# Minibinder design review: universal stress protein UspA

The target was universal stress protein UspA from Natrialbaceae.

Target sequence: MTDRVLVPYDGSEPATAALEYALDAHPDADITALYVIPIPELDLQRIDGPDLTPPVSEQAREYAAGVLEEATERATAADRTIDTATATGRPERRIVERAGEGYEYIVIGAHGRPLASRVLLGSVAERVVRQAPIPVTVVR

Starting binder: SPDDNDFVAFQKLGKPGSDRFLALEFSKDGKDVYAYVIDPNNPEKRIGYAPANEFPDKKLRKKAIKLAKRVAKR

Folding the sequences together gives this model.
């Protein structure tokens, strides 16, 4: 059985470190880089159900494609093929939902400033750690 | 910089009414693994910090070793 590893990826330095860690630590795994397209806070107040996600602009989709192309290029540089995916909404919610679709691990970056602790308070990474149904590796 | 590159893996301990996690800190080279318990409401406090294979609680020691094998390339 091949492990499936979920890597939230937004092109930031921490996300890149997480992707590179996942490629190195899981050489035989199926890796998915997931970019979550953000939506405005007002729309979040209206969308508690699965069918209320607002349409995504063409510009937002094109940006997402560019981010995920960068992830693919990094994987190719390491002689790997990865899957890519997008979602729309709150990052921590979409990451946790995707993780429940047969993934074994999450590898997620912490935001790139030096940290006073091992787990960021209020960060997306901390919220994913709190909510995920599978183990989460936080990379700095 | 790679010098602050401790990796920390978290797994819920699964107790109803408990938010505690098993945490594993890996050294940069992946050779040393330290285990502890963390309350996510007070994440600065490491409860029971020890090398994973020397963790006093036998059940948690077994979980720590299993988790380490699953999340690291070794």
């Amino acid at each position: 059985m091949t492990d499936r590893v979920l890597v939230p990826y937004d092109g930031s330095e921490p996300a890149t470190a997480a992707l590179e860690y996942a490629l190195d630590a899981h050489p035989d795994a199926d890796i998915t880089a997931l970019y979550v397209i953000p939506i405005p806070e007002l729309d979040l107040q209206r969308i508690d159900g699965p069918d209320l996600t607002p349409p995504v602009s063409e510009q937002a989709r094109e940006y997402a494609a560019g981010v995920l192309e960068e992830a693919t290029e990094r994987a190719t540089a390491a002689d790997r093929t990865i899957d890519t995916a997008t979602a729309t909404g709150r990052p921590e919610r979409r990451i946790v939902e995707r993780a429940g679709e047969g993934y074994e691990y999450i590898v997620i970056g912490a935001h790139g400033r030096p940290l006073a602790s091992r787990v960021l308070l209020g960060s997306v990474a901390e919220r994913v750690v709190r909510q995920a149904p599978i183990p989460v590796t936080v990379v700095r | 910089s790679p010098d602050d590159n401790d990796f920390v893996a978290f797994q819920k301990l699964g107790k109803p009414g408990s938010d505690r996690f098993l945490a594993l800190e890996f050294s940069k080279d992946g050779k040393d693994v330290y285990a502890y318990v963390i309350d996510p409401n007070n994440p600065e406090k490491r409860i029971g910090y020890a090398p994973a294979n020397e963790f006093p609680d036998k059940k948690l020691r077994k979980k720590a070793i299993k988790l380490a094998k699953r999340v690291a390339k070794r």

All structures here were computer models of the binder with its target, and all binding outcomes were predicted from them rather than measured.

## The first strand and the C-terminal tail

Trial 1 made the binder swap F7->I, and the predicted interaction was weaker than that of the starting design. On the first strand, F7 had rested against target Y21, T137 and V139. The variant could not be placed reliably, so this design may have depended on the ring's broad surface.

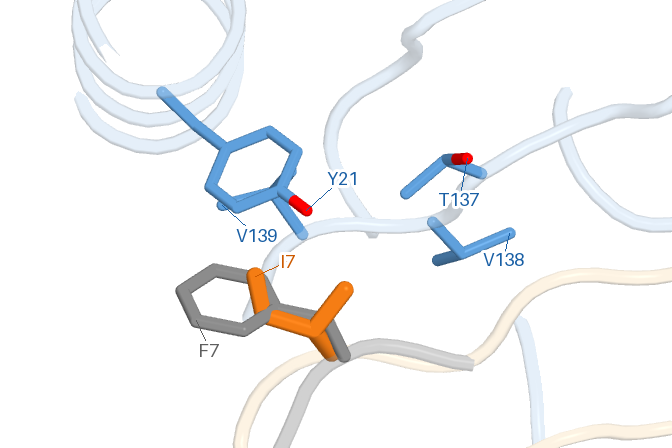
F7->I near target Y21, T137 and V139, with the old side chain gray, the new one orange and target residues blue. In every panel, a dashed line is a polar contact in that particular model; some don't hold up in repeat predictions, and the text doesn't count them.

Trial 2 combined K12->E, I38->A and K73->L, which made modeled binding far worse. K12 had hydrogen-bonded to the target's R130 backbone and leaned on its Q131, while I38 and K73 had only grazed the target. No dependable complex emerged. Glutamate cannot donate lysine's hydrogen bond, a plausible cost, though that swap was not isolated.

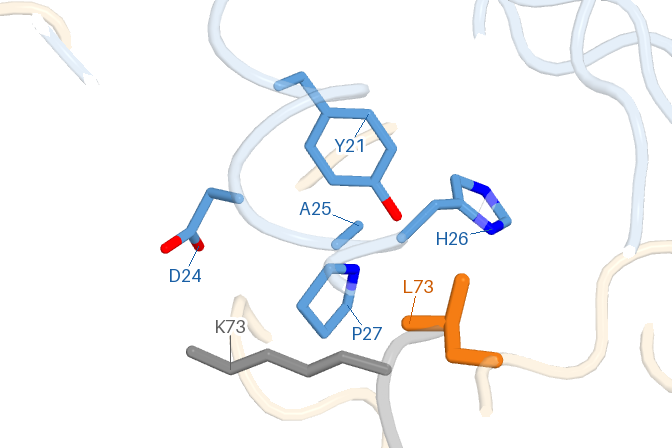
K73->L beside target D24, A25 and P27.

## The loops facing target R130 and D24

Trial 3 introduced P40->L and brought a large improvement in predicted binding. This loop position kept its backbone hydrogen bond to target R130 and now also packed against that residue, probably because leucine suits arginine's aliphatic stem. Elsewhere, binder D19 formed a salt bridge with R130, D6 paired with the target's R140 backbone, and A9 met target T137. This became the running best.

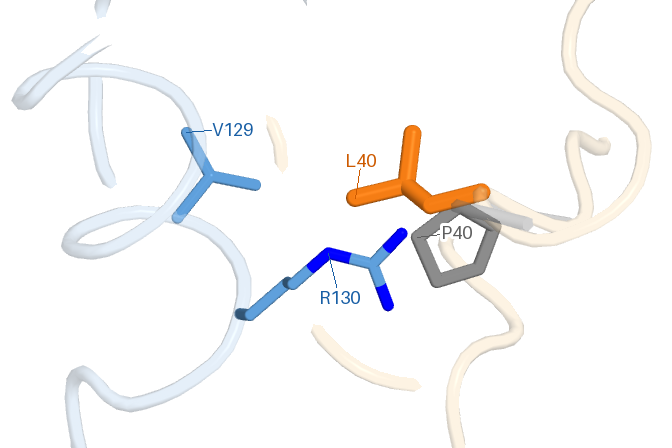
P40->L beside target V129 and R130.

In trial 4, D3->Q with L40->D was expected to make binding much weaker. Q3 lost the backbone hydrogen bond to target R140. D40 formed a salt bridge with target R130, but leucine's packing and backbone bond disappeared, as did the salt bridges of binder D6 and D19. The new charge pair apparently could not repay those losses.

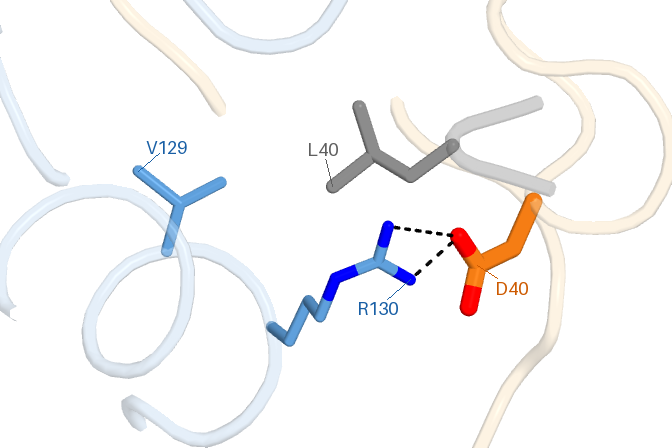
L40->D beside target V129 and R130.

Trial 5 paired D3->W with K73->Y, and predicted affinity went down. W3 gave up the bond to target R140 and merely brushed target A116. In the tail, Y73 still lay against target D24 and A25 but lacked lysine's salt bridge to D24. Either lost polar contact could have mattered.

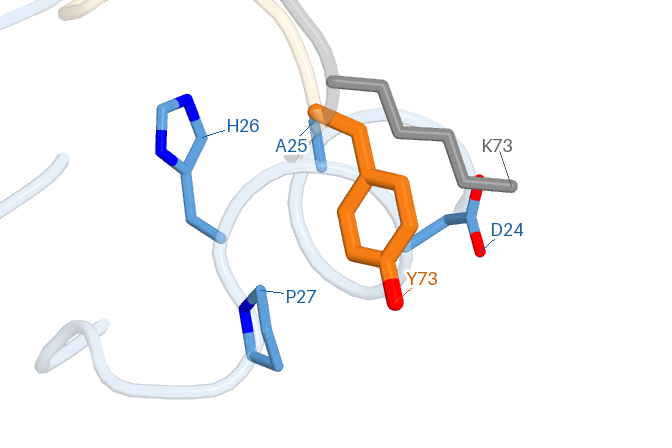
K73->Y beside target D24, A25 and H26.

## The strand pairing and the helix

Under trial 6's V8->I and N41->W, computed binding was far worse. I8 preserved the backbone pairing with target V138 but shifted its packing from target L115 to P114. W41 lost the loop's hydrogen bond to target R130 and found no lasting replacement. Added bulk may have been awkward at either site.

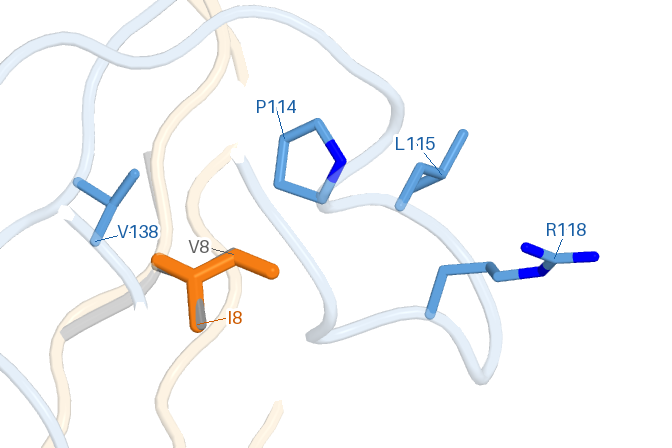
V8->I among target P114, L115 and V138.

Carrying E25->F and V71->K in trial 7, the binder had a much weaker predicted interaction than the running best. E25, on the second strand, had only skimmed target L115, whereas V71, on the helix, had packed against target Y105 and made a backbone hydrogen bond to target Y21. The variant's placement was uncertain, but a charge at that packing site was a likely liability.

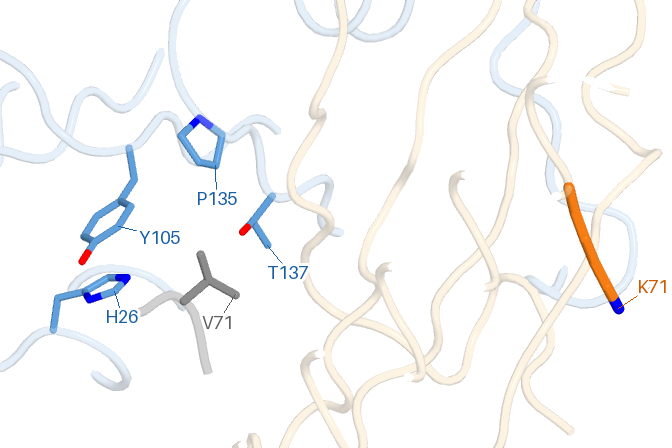
V71->K laid onto the earlier design's pose, near target H26, Y105 and P135.

Trial 8's lone swap, V8->D, made modeled binding far worse. Aspartate kept the pairing with target V138 and gained a salt bridge to target R140, while binder D6 lost its own bridge there. Packing against target L115 and T137 also vanished, suggesting that nonpolar contact was worth more than a relocated charge pair.

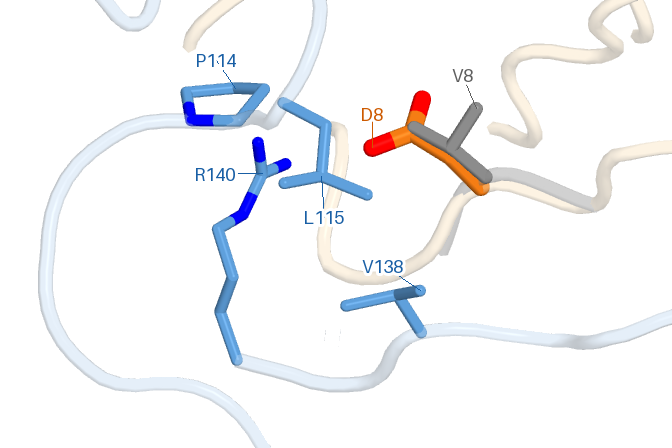
V8->D among target L115, V138 and R140.

Trial 9 introduced F26->W and R70->W, and predicted binding declined steeply. F26, on the second strand, had contacted target Y21, and R70 had held target Y105 through packing and a backbone hydrogen bond. The tryptophans may have crowded this region, although no trustworthy arrangement was available to show it.

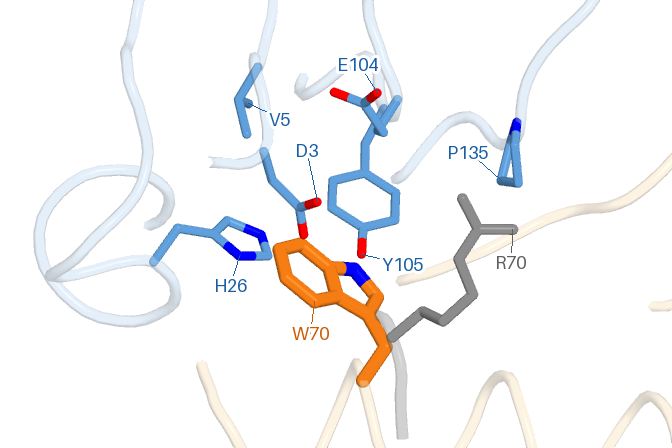
R70->W laid onto the earlier design's pose, near target E104, Y105 and P135.

In trial 10, A9->K, E44->S and A72->L were expected to weaken binding greatly. K9 added a hydrogen bond to target T137, while S44 and L72 lost their predecessors' faint contacts. The binder shifted, giving up packing on target P135 and hydrogen bonds from K12 and R70. Binder E25 gained a salt bridge to target R140, but binder R46 approached the same positive charge. Lysine may have been too long for alanine's place.

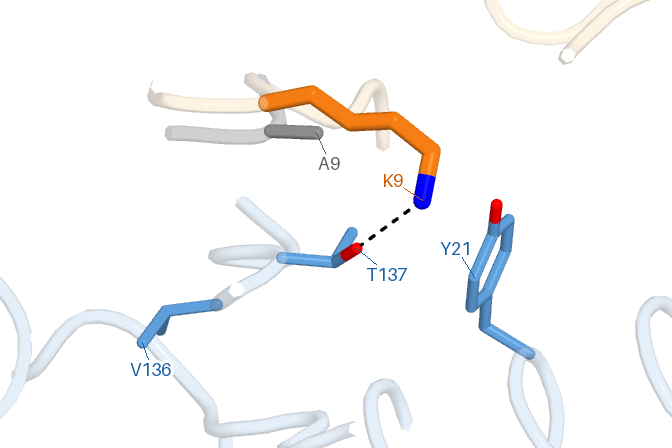
A9->K near target Y21, V136 and T137.

## The nonpolar side chains of the first strand

Trial 11 joined F10->M to L40->V, and predicted affinity fell sharply. F10 had sat against target V129 and V138 while pairing with the target's V136 backbone, and L40 had covered target R130. Both swaps reduced nonpolar bulk, perhaps explaining why no convincing complex formed.

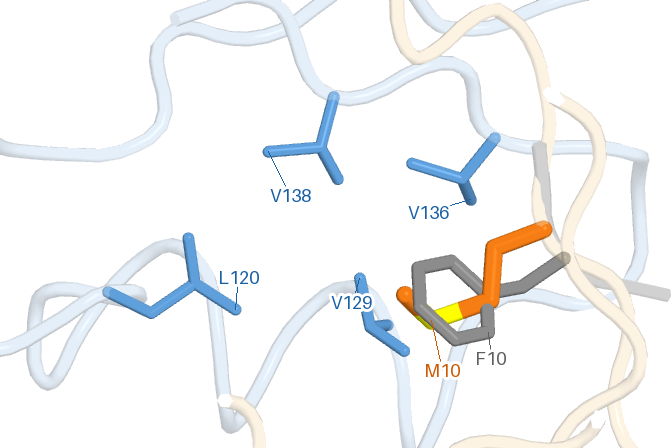
F10->M among target V129, V136 and V138.

Under trial 12's F7->E and E25->Q, computed binding was far worse. E7 still touched target Y21 and V139, and position 25 remained peripheral, so the contacts did not explain the drop. Partly burying a carboxylate was one possible cost.

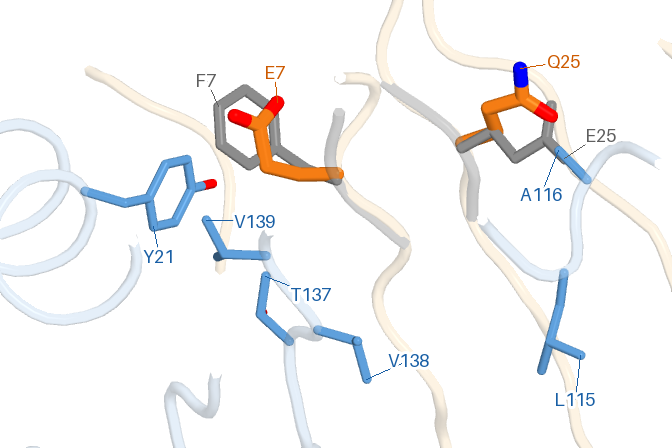
F7->E and E25->Q with target Y21, L115, A116 and V139.

With V8->E, E25->K and R46->K in trial 13, the predicted interaction was much weaker than that of the running best. The latter two positions had been marginal contacts. Like aspartate before it, E8 retained the backbone pairing but lost target L115, and binder A9 again left target T137, consistent with an acid fitting poorly here.

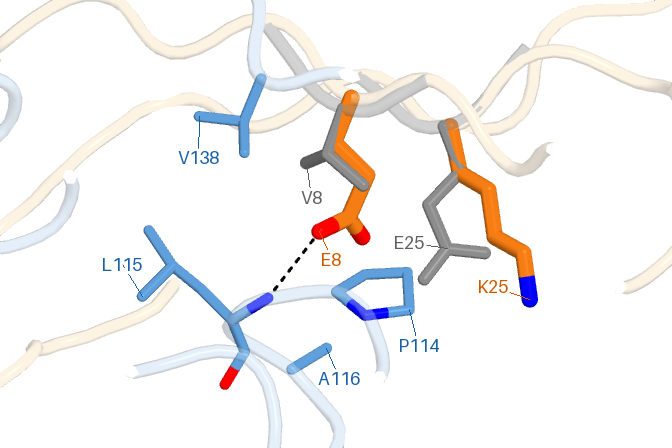
V8->E and E25->K with target L115, A116 and V138.

Trial 14's F10->I and R70->M made modeled binding far worse. They replaced the ring against target V129 and V138 and the arginine against target Y105, leaving no reliable binding geometry. This again hinted at a need for phenylalanine, though position 10 was never changed alone.

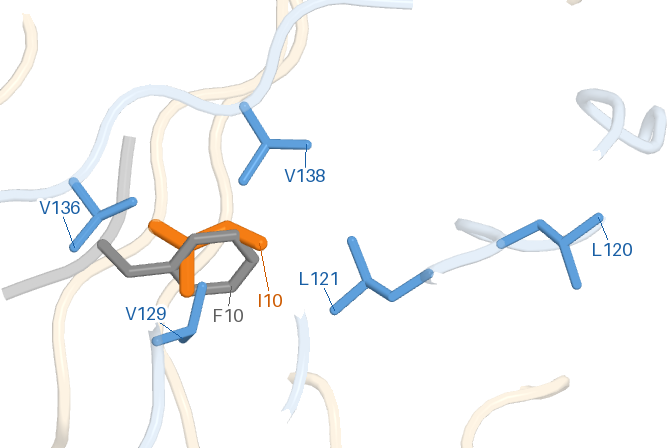
F10->I among target V129, V136 and V138.

Trial 15 introduced V8->L, N41->Y and K73->R, giving a large decline in predicted binding. L8 packed against target R140 instead of L115, Y41 traded the hydrogen bond to target R130 for packing, and R73 lost the salt bridge to target D24. Even the conservative swaps seemed unable to preserve the fit.

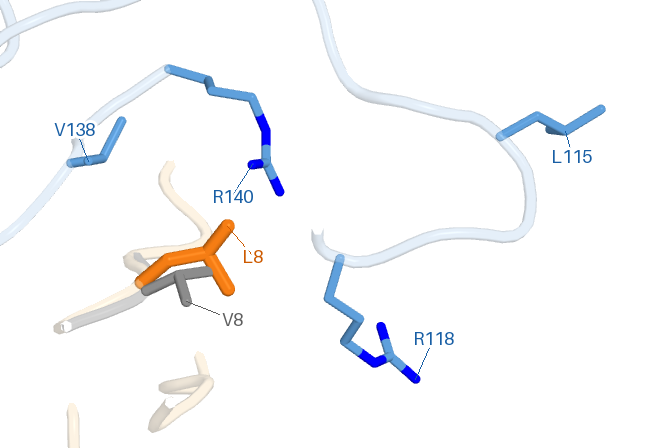
V8->L among target L115, V138 and R140.

## The surfaces around target R130 and Y21

In trial 16, K12->R with A72->N was expected to make binding stronger. R12 kept the hydrogen bond to the target's R130 backbone and also reached that of A132, as arginine's branched donor group allows. N72 remained a light contact, while binder R74 settled against target D24 and A25. Either region could have contributed, and both swaps entered the running best.

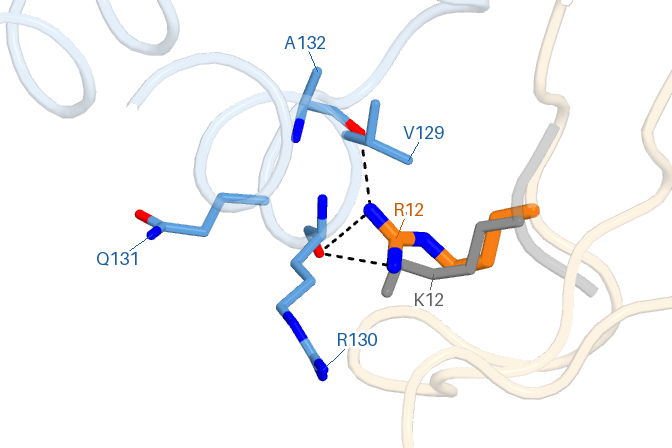
K12->R beside target R130, Q131 and A132.

Trial 17 combined F7->I, D19->T and N41->D, and predicted affinity went up. T19 surrendered the salt bridge to target R130, and D41 made one in place of asparagine's hydrogen bond. I7 maintained packing on target Y21 and V139, although the helix lost backbone bonds to target Y105 and Y21. Since F7->I alone had hurt the starting design, its effect probably depended on context or was outweighed here. All three swaps were kept.

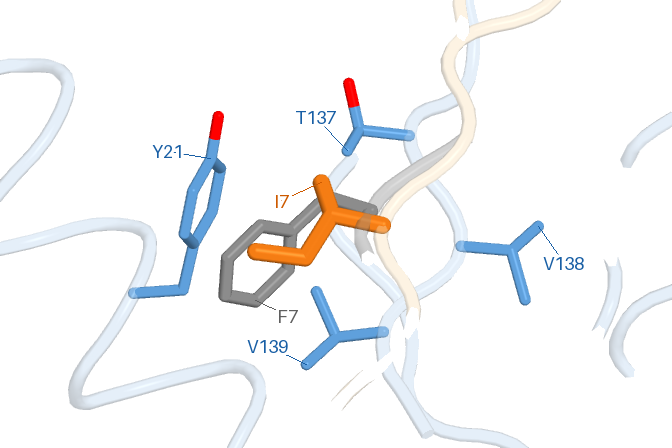
F7->I near target Y21, T137 and V139.

## The whole interface

The best design overall came from trial 17. It carried F7->I, K12->R, D19->T, P40->L, N41->D and A72->N, had a confidently modeled interface, and was predicted to bind far better than the start.

Final binder: SPDDNDIVAFQRLGKPGSTRFLALEFSKDGKDVYAYVIDLDNPEKRIGYAPANEFPDKKLRKKAIKLAKRVNKR

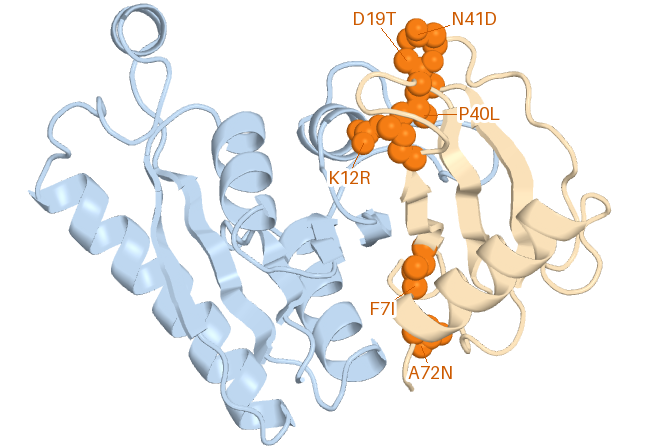
The final complex, with the target pale blue, the binder pale orange and side chains that differ from the start as orange spheres.

The predictions favored a binder strand paired through positions 6, 8 and 10 with target R140, V138 and V136. Its preferred side chains were nonpolar: phenylalanine or, in the final context, isoleucine at 7, valine at 8, alanine at 9 and phenylalanine at 10.

Around target R130, they favored leucine at binder position 40, the only gain traced to a single swap, alongside packing from F21. Arginine at 12 and aspartate at 41 had support only in combinations. Binder L67, R70 and V71 covered target P135 and Y105, and the basic tail, K73 and R74, met target D3 and D24.

The predictions disfavored an acid at binder position 8 most clearly. Combined swaps also argued against charges at 7, 9, 40 and 71, extra bulk at 8, aromatic residues at 41, and replacing F10, R70 or K73.